The target was metallothionein, with this sequence: MEVQLKSEITCPNCGHKKVEEMPTESCQFFYECENCKEVIRPNEGDCCVYCSFGSVKCPSIQKKESCC

The starting antibody Fv, numbered sequentially along each chain, was: VH: QVQLVQSGAEVKKPGASVKVSCKASGYTFTDYFINWMRQAPGQGLEWMGWIDPERGNTKYADKFQGRVTFTLDTSISTAYMELSRLRSDDTAVYYCARLENTYLYLDYWGQGTLVTVSS VL: DVVMTQSPLSLPVTLGQPASISCRSSQSLTYNMGNTLLHWYLQKPGQSPQLLIYKVSSRASGVPDRFSGSGSGTDFTLKISRVEAEDVGVYYCMQVVGSKFTFGQGTKLEIK

This is the structural model for those sequences.
Amino acid sequence: MEVQLKSEITCPNCGHKKVEEMPTESCQFFYECENCKEVIRPNEGDCCVYCSFGSVKCPSIQKKESCC
Amino acid sequence: QVQLVQSGAEVKKPGASVKVSCKASGYTFTDYFINWMRQAPGQGLEWMGWIDPERGNTKYADKFQGRVTFTLDTSISTAYMELSRLRSDDTAVYYCARLENTYLYLDYWGQGTLVTVSS
Amino acid sequence: DVVMTQSPLSLPVTLGQPASISCRSSQSLTYNMGNTLLHWYLQKPGQSPQLLIYKVSSRASGVPDRFSGSGSGTDFTLKISRVEAEDVGVYYCMQVVGSKFTFGQGTKLEIK
């Protein structure tokens, strides 16, 4: 199974885009935008910021595992 | 003024469950996550998890997954932590704390609840 | 799992002398080019913990300027330029790791 580790995250507050390498051992619920400095959180129902605002789902969801 | 007031000390036997309450006042309860920590006698702080009172979702530390449950009663601005299948090494002071939204530090803490597990 | 390691675990200090406490993470987080959400708490005897330093180096309200924090990546330091009697207690670092929080083991500061 090929898991994509890079995701382009878009800040919902300021629109800033950045390619991040996602953590593989945890879900990232809190993310600080480097542009506006807001700490963003997933949309309701999502378990990580990449599932809400990234170009691909987080590694746990890509592996069809439960929200971490 | 923000305040978190916890329920009183508990004595339990191994195998039982305990439910600790944390009543918040002085702010809009649903605006801030509540975190739970514990501290065994003479030991350091250990993070147990958080609950989002707005959405109801939770995160548990791996060590407690399957034994701990966080719940809420938003009508009385109260969070609950229930720990099941207690054992003697669960003896600790249990704390609730509010998570500040911008920098994610624990800004207000409850007074602590001693839970003693002994046969 | 991320482990936060503090040193020393016990820190006897002569009144008026400096003190330094180290906090090290077992891994660096990638979401902020390192981890900027590293906080320090002080638990005075018989009390609940209280915030001391947030985001590595910012002092919480009411914290004297003899306290300073620094570091980056996996290595962080809390310094007290001149220890006073009221500084006695246990110091904890805490790091946000993805969706989880991790405390160091604590450093007990005592006046010798």

All structures and binding effects described here were computed, and none was measured.

## Candidate 1: light-chain Y31T

Light-chain Y31T put a small polar residue in place of a CDR-L1 tyrosine that rested against target Q28. The variant's predicted binding paralleled that of the starting design, which remained the reference, meaning the best design so far.

The threonine made no lasting contact, and light-chain S99 left target F29, while heavy-chain N57 picked up F29 and a hydrogen bond to the target G45 backbone. These changes may have balanced out.

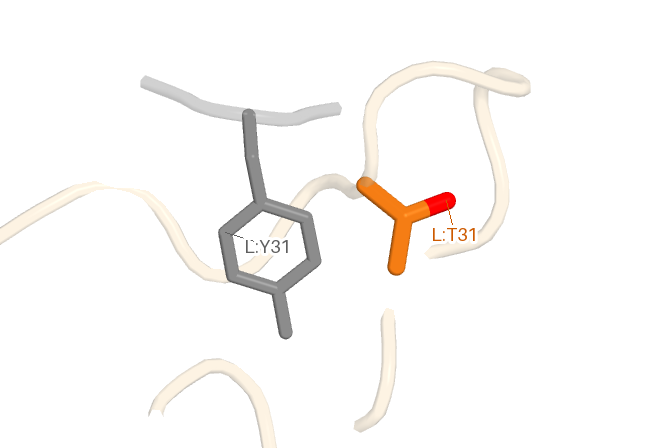
Light-chain Y31T, with no target residue near enough to draw; close-ups show old side chains in gray, new ones in orange and target residues in blue. Only one of the repeated predictions is pictured each time, with dashes for its possible hydrogen bonds; only those that persist from model to model count as bonds in the text.

## Candidate 2: heavy-chain R55N/light-chain S99L

Heavy-chain R55 in CDR-H2 hydrogen-bonded to the target P42 backbone and lay against target E44. Light-chain S99 in CDR-L3 hydrogen-bonded to the target C27 backbone and touched target F29. Replacing them with asparagine and leucine, respectively, registered as a predicted regression from the reference.

The complex could not be modelled reliably. Lost side-chain hydrogen bonds were a possible cause, but neither replacement could be blamed alone.

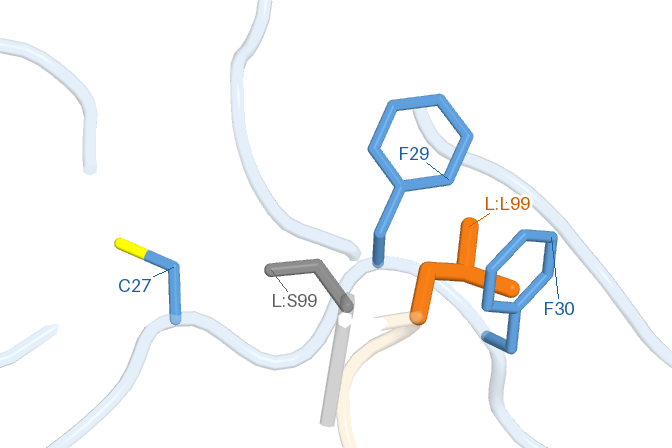
Light-chain S99L, overlaid on the earlier pose beside target C27, F29 and F30.

## Candidate 3: light-chain F101Y

Light-chain F101Y added a hydroxyl to a CDR-L3 ring that sat against target F30. As a result, predicted affinity fell.

No dependable pose emerged. Burying a hydroxyl without a hydrogen-bond partner is costly, which may be why tyrosine suited this nonpolar contact less well.

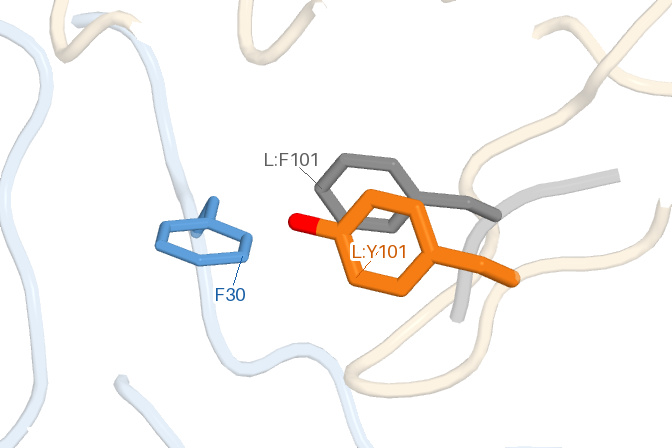
Light-chain F101Y beside target F30.

## Candidate 4: heavy-chain L104G

Heavy-chain L104G removed a CDR-H3 side chain that touched both F30 and V39 of the target. The computed verdict was a loss.

The variant's placement was uncertain, but glycine presumably left a gap against those hydrophobic residues and made the loop more flexible.

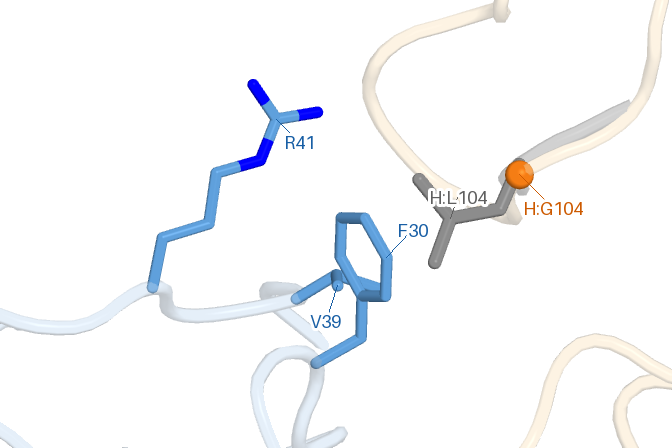
Heavy-chain L104G, overlaid on the earlier pose with target F30, V39 and R41.

## Candidate 5: light-chain G34S

Light-chain G34 in CDR-L1 had no consistent contact with the target. With serine there, predicted binding got better, and this candidate became the reference.

The serine only grazed target E32. Elsewhere, heavy-chain N101 gained a backbone hydrogen bond to target R41, and light-chain V96 met target F30. Heavy-chain F33, heavy-chain L99 and light-chain Y31 lost their packing against target R41, F30 and Q28, respectively. Serine may have restrained the loop, though the contacts offered no clear explanation.

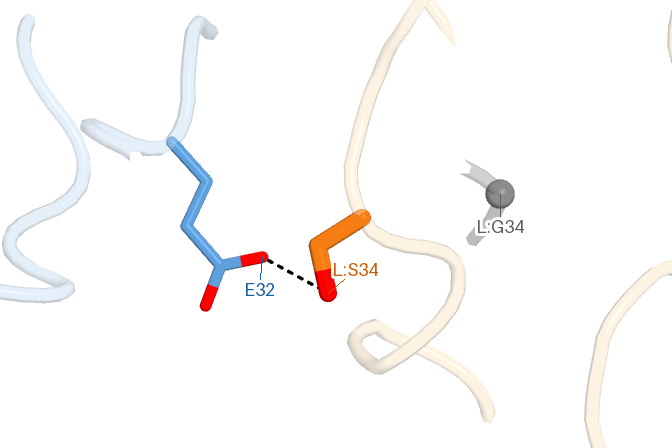
Light-chain G34S near target E32, with the old binder overlaid on the new pose.

## Candidate 6: heavy-chain F33Y/L104M

Heavy-chain F33Y/L104M changed the CDR-H1 ring touching target F29 and F30, along with the leucine touching target F30 and V39. The calculations indicated that the pair disfavored complex formation.

Both new residues kept those partners, and the tyrosine also reached target R41, but heavy-chain N101 lost its hydrogen bond to that arginine. The added hydroxyl or the more flexible methionine could have been responsible.

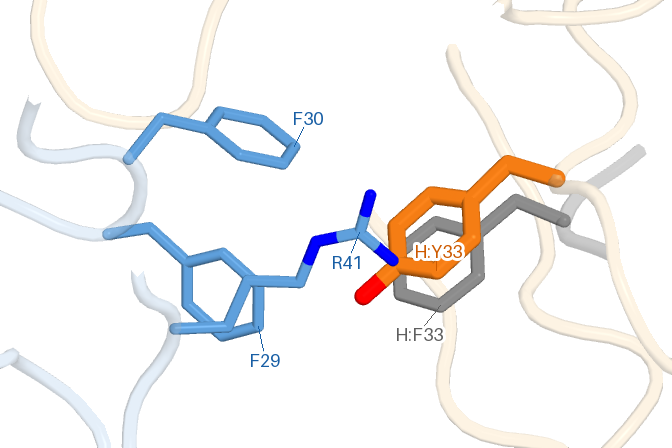
Heavy-chain F33Y with target F29, F30 and R41.

## Candidate 7: light-chain G98N

Light-chain G98N added a side chain where CDR-L3 made a backbone-to-backbone hydrogen bond with target F30. The variant's predicted binding fell far short of the reference.

There was no trustworthy pose to inspect. Glycine allows close backbone approaches and conformations that other residues adopt poorly, so a side chain here probably disturbed the pairing.

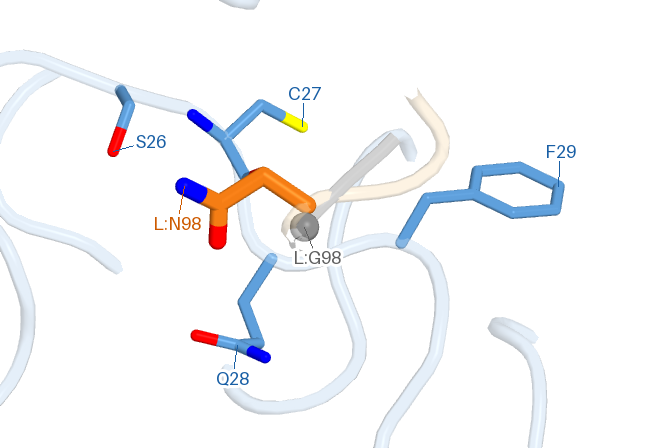
Light-chain G98N, overlaid on the earlier pose near target S26, C27, Q28 and F29.

## Candidate 8: light-chain S99D

Light-chain S99D put a negative charge where serine hydrogen-bonded to the target C27 backbone. It registered as a predicted improvement and joined light-chain G34S in the reference.

The aspartate lay against target C27, and their backbones formed a hydrogen bond. It may have settled CDR-L3 against the target, but serine had made that same bond in the starting design, so the bond did not require aspartate.

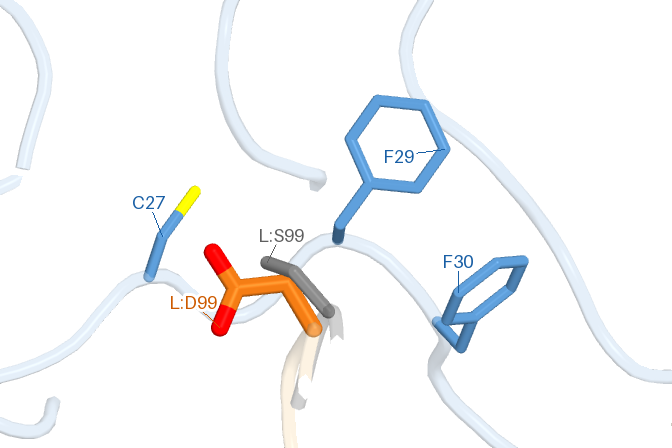
Light-chain S99D with target C27, F29 and F30.

## Candidate 9: heavy-chain N101L/light-chain L37F

Heavy-chain N101 in CDR-H3 had a backbone hydrogen bond to target R41, and light-chain L37 in CDR-L1 touched target V39. When they became leucine and phenylalanine, respectively, predicted affinity rose, and both replacements were carried forward.

The leucine only brushed target V39 and R41, whereas the phenylalanine covered target E32 and V39. Heavy-chain F33 regained target R41 and heavy-chain L99 regained target F30, although light-chain T36 lost its hydrogen bond to target E32. Broader packing plausibly outweighed the lost hydrogen bonding, but neither replacement was tested alone.

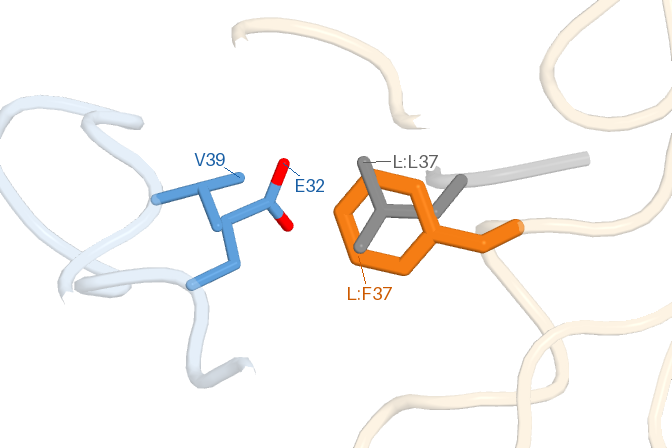
Light-chain L37F beside target E32 and V39.

## Candidate 10: heavy-chain L104W/light-chain G98K

This candidate put tryptophan at heavy-chain L104, which touched target F30 and V39, and lysine at light-chain G98, which paired with the target F30 backbone. The computed verdict was a large loss.

No reliable complex was obtained. Losing the glycine fitted the result of candidate 7, although the bulky tryptophan may also have crowded the interface.

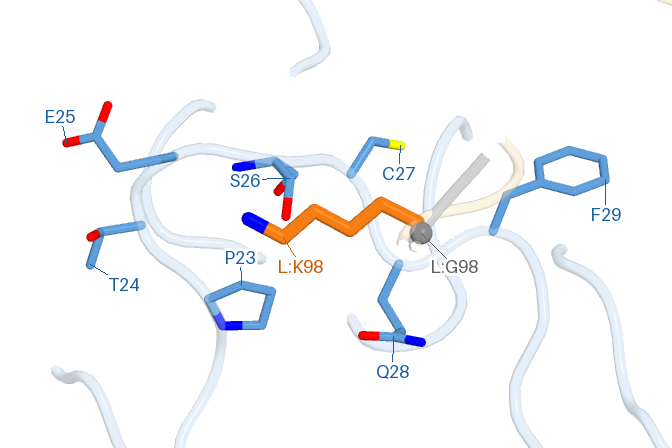
Light-chain G98K, overlaid on the earlier pose along target residues P23 through F29.

## Candidate 11: heavy-chain W50M

Heavy-chain W50 in CDR-H2 lay against target F29 and F30. With methionine in its place, predicted binding got much worse.

Methionine still touched both rings, but light-chain F37 lost target E32 and V39, and light-chain K55 lost its salt bridge to target E32. Target R41 gained a salt bridge with heavy-chain E54 and a backbone hydrogen bond from heavy-chain R55, which also brought two positive charges close together. The broad, rigid indole probably helped hold the target where both chains could engage it.

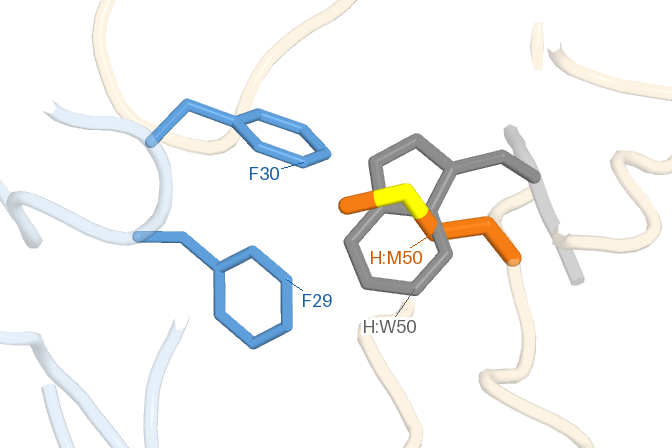
Heavy-chain W50M with target F29 and F30.

## Candidate 12: heavy-chain R55N/N57L

Heavy-chain R55N/N57L replaced the arginine contacting target P42 and E44 and a nearby CDR-H2 asparagine that skimmed target F29. The calculations indicated that the pair was neutral toward complex formation, so it was not kept.

The new asparagine lacked the hydrogen bond to target P42 and hardly reached E44, while the leucine settled against target F29. Either the added packing offset a loss, or neither contact mattered much.

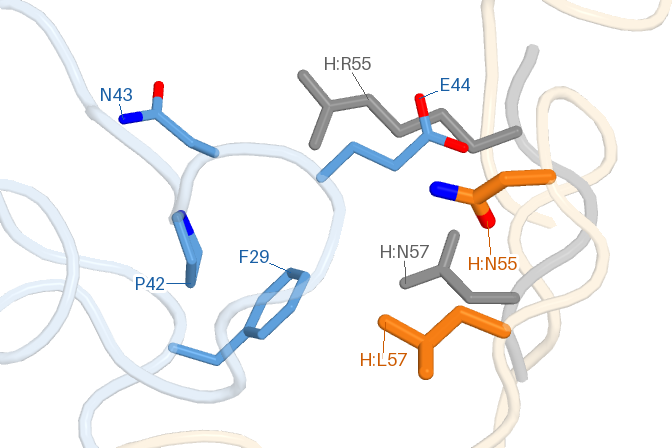
Heavy-chain R55N/N57L with target F29, P42, N43 and E44.

## Candidate 13: heavy-chain L101E/light-chain F101Y

Glutamate replaced heavy-chain L101, which lightly touched target V39 and R41, and tyrosine again replaced light-chain F101 against target F30. The variant's predicted binding underperformed the reference by a wide margin.

The glutamate remained in marginal contact and formed no salt bridge with target R41. The tyrosine kept target F30, but heavy-chain W50 lost it. Together with candidate 3, this suggested that the hydroxyl upset packing around that ring, though the glutamate may have added its own cost.

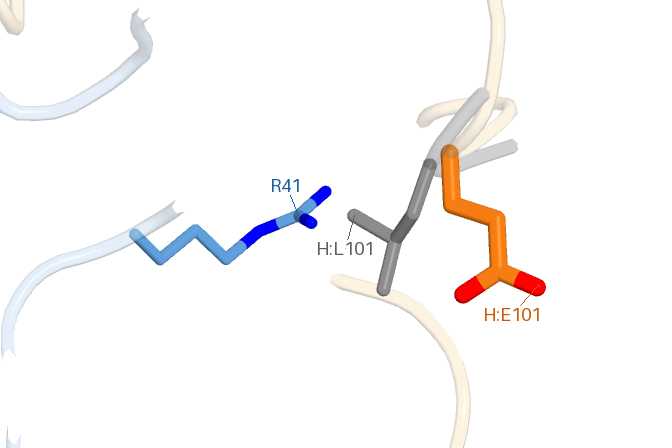
Heavy-chain L101E near target R41.

## Candidate 14: light-chain M33N/D99S

Light-chain M33N/D99S changed a CDR-L1 methionine resting on target Y31 and restored serine where aspartate contacted target C27 and F29. This registered as no predicted change, and the reference stood.

The asparagine had no stable partner, while serine kept both the backbone bond to target C27 and the contact with F29. Heavy-chain K59 gained a hydrogen bond to the target C68 backbone, and heavy-chain F33 lost target R41. Aspartate's earlier advantage may therefore have depended on the surrounding sequence.

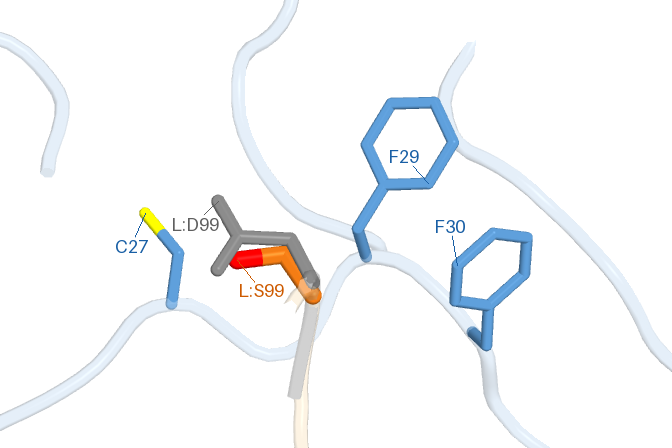
Light-chain D99S with target C27, F29 and F30.

## Candidate 15: heavy-chain F33D/L99Q

Heavy-chain F33 touched target F29, F30 and R41, and heavy-chain L99 in CDR-H3 also touched target F30. As a result of F33D/L99Q, predicted affinity dropped sharply.

The binder could not be placed with confidence. A charged and a polar side chain probably made poor cover for the target's two phenylalanines, although their separate costs were unknown.

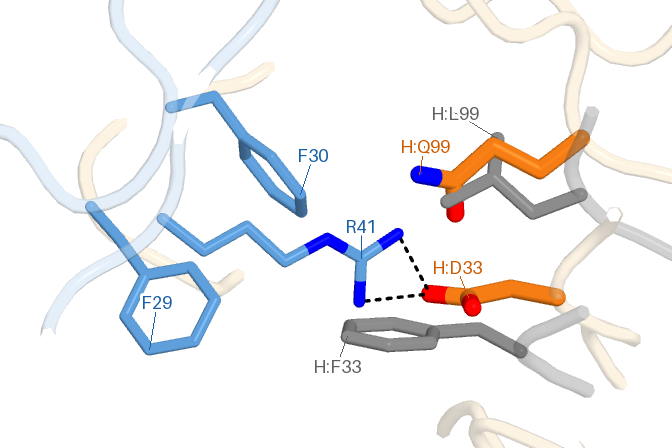
Heavy-chain F33D/L99Q with target F29, F30 and R41.

## Candidate 16: heavy-chain R55H

Heavy-chain R55H replaced only the arginine that bonded to the target P42 backbone and leaned on target E44. The computed verdict was neutral, leaving the reference unchanged.

Histidine stayed against target E44 without the hydrogen bond, and heavy-chain F33 lost target R41. That bond therefore seemed dispensable, which agreed with candidate 12 and made light-chain S99L the likelier problem in candidate 2.

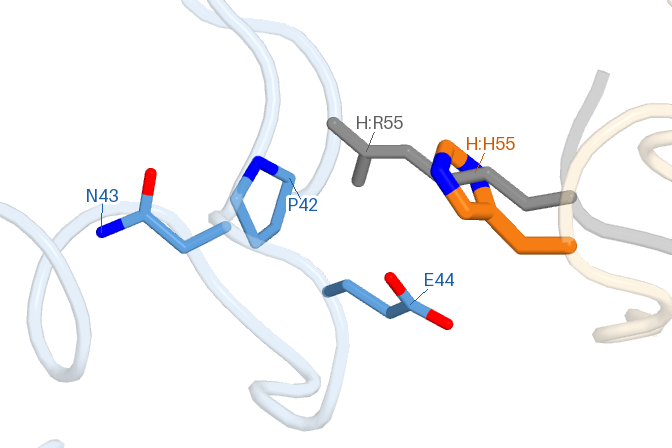
Heavy-chain R55H beside target P42, N43 and E44.

## Candidate 17: light-chain N32S/M33N

In CDR-L1, light-chain N32 just reached target Q28, and light-chain M33 rested on target Y31. With N32S/M33N, predicted binding stayed about where it was, and neither replacement was kept.

The serine hydrogen-bonded to target E20. The asparagine touched target Y31 and E32 and bonded to the latter's backbone, while heavy-chain F33 lost target R41. The new hydrogen bonds may have done little more than replace bonds to water.

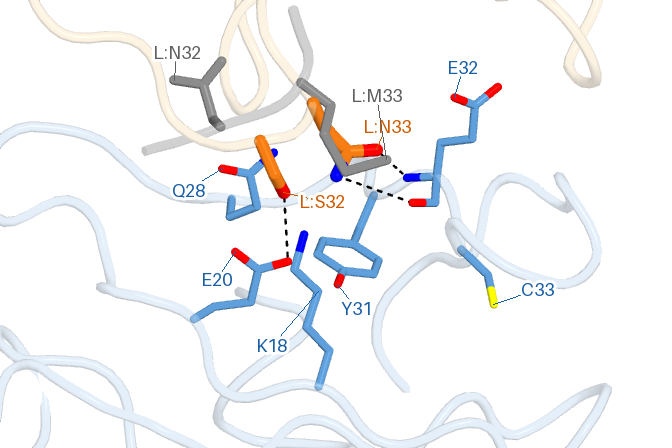
Light-chain N32S/M33N with target residues including E20, Q28, Y31 and E32.

## Candidate 18: light-chain Y31W

Light-chain Y31W enlarged a ring that by now lay against target P23. The calculations indicated that it neither favored nor disfavored complex formation, so the reference was retained.

The tryptophan only grazed target Q28, and heavy-chain F33 again lost target R41. Since threonine had also been neutral here, this position probably contributed little.

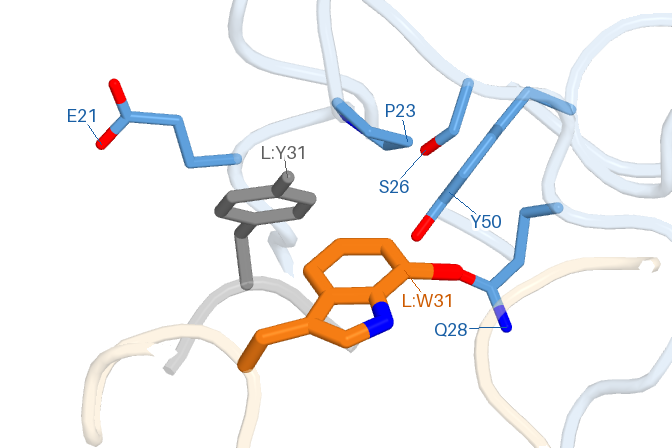
Light-chain Y31W with target E21, P23, S26, Q28 and Y50.

## What the predictions favored

The best design was candidate 9, carrying heavy-chain N101L and light-chain G34S/L37F/S99D. Its predicted binding was far better than that of the starting design, and its interface was modelled with moderate confidence.

Its sequence was: VH: QVQLVQSGAEVKKPGASVKVSCKASGYTFTDYFINWMRQAPGQGLEWMGWIDPERGNTKYADKFQGRVTFTLDTSISTAYMELSRLRSDDTAVYYCARLELTYLYLDYWGQGTLVTVSS VL: DVVMTQSPLSLPVTLGQPASISCRSSQSLTYNMSNTFLHWYLQKPGQSPQLLIYKVSSRASGVPDRFSGSGSGTDFTLKISRVEAEDVGVYYCMQVVGDKFTFGQGTKLEIK

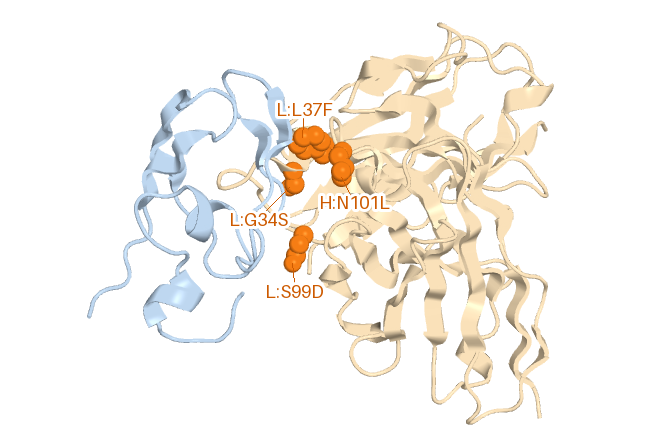
The whole final complex, with the target in pale blue, the binder in pale orange and side chains that differ from the start as orange spheres.

Above all, the predictions favored an aromatic and aliphatic enclosure for target F29 and F30, built from heavy-chain F33, W50, L99 and L104 and light-chain F101. Next to it, they favored backbone pairing with target F30 and C27, through glycine at light-chain 98 and a small polar or acidic residue at light-chain 99. Near target E32 and V39, they favored serine at light-chain 34 and the hydrophobic combination of light-chain F37 with heavy-chain L101. Light-chain K55 supplied a salt bridge there, though it was never varied.

Heavy-chain 55 and 57 and light-chain 31 to 33 appeared more tolerant, and new contacts there brought no net predicted gain. The replacements to avoid were those that gave light-chain 98 a side chain, removed bulk from heavy-chain W50 or L104, or brought polar groups into the enclosure around target F30, even a single hydroxyl.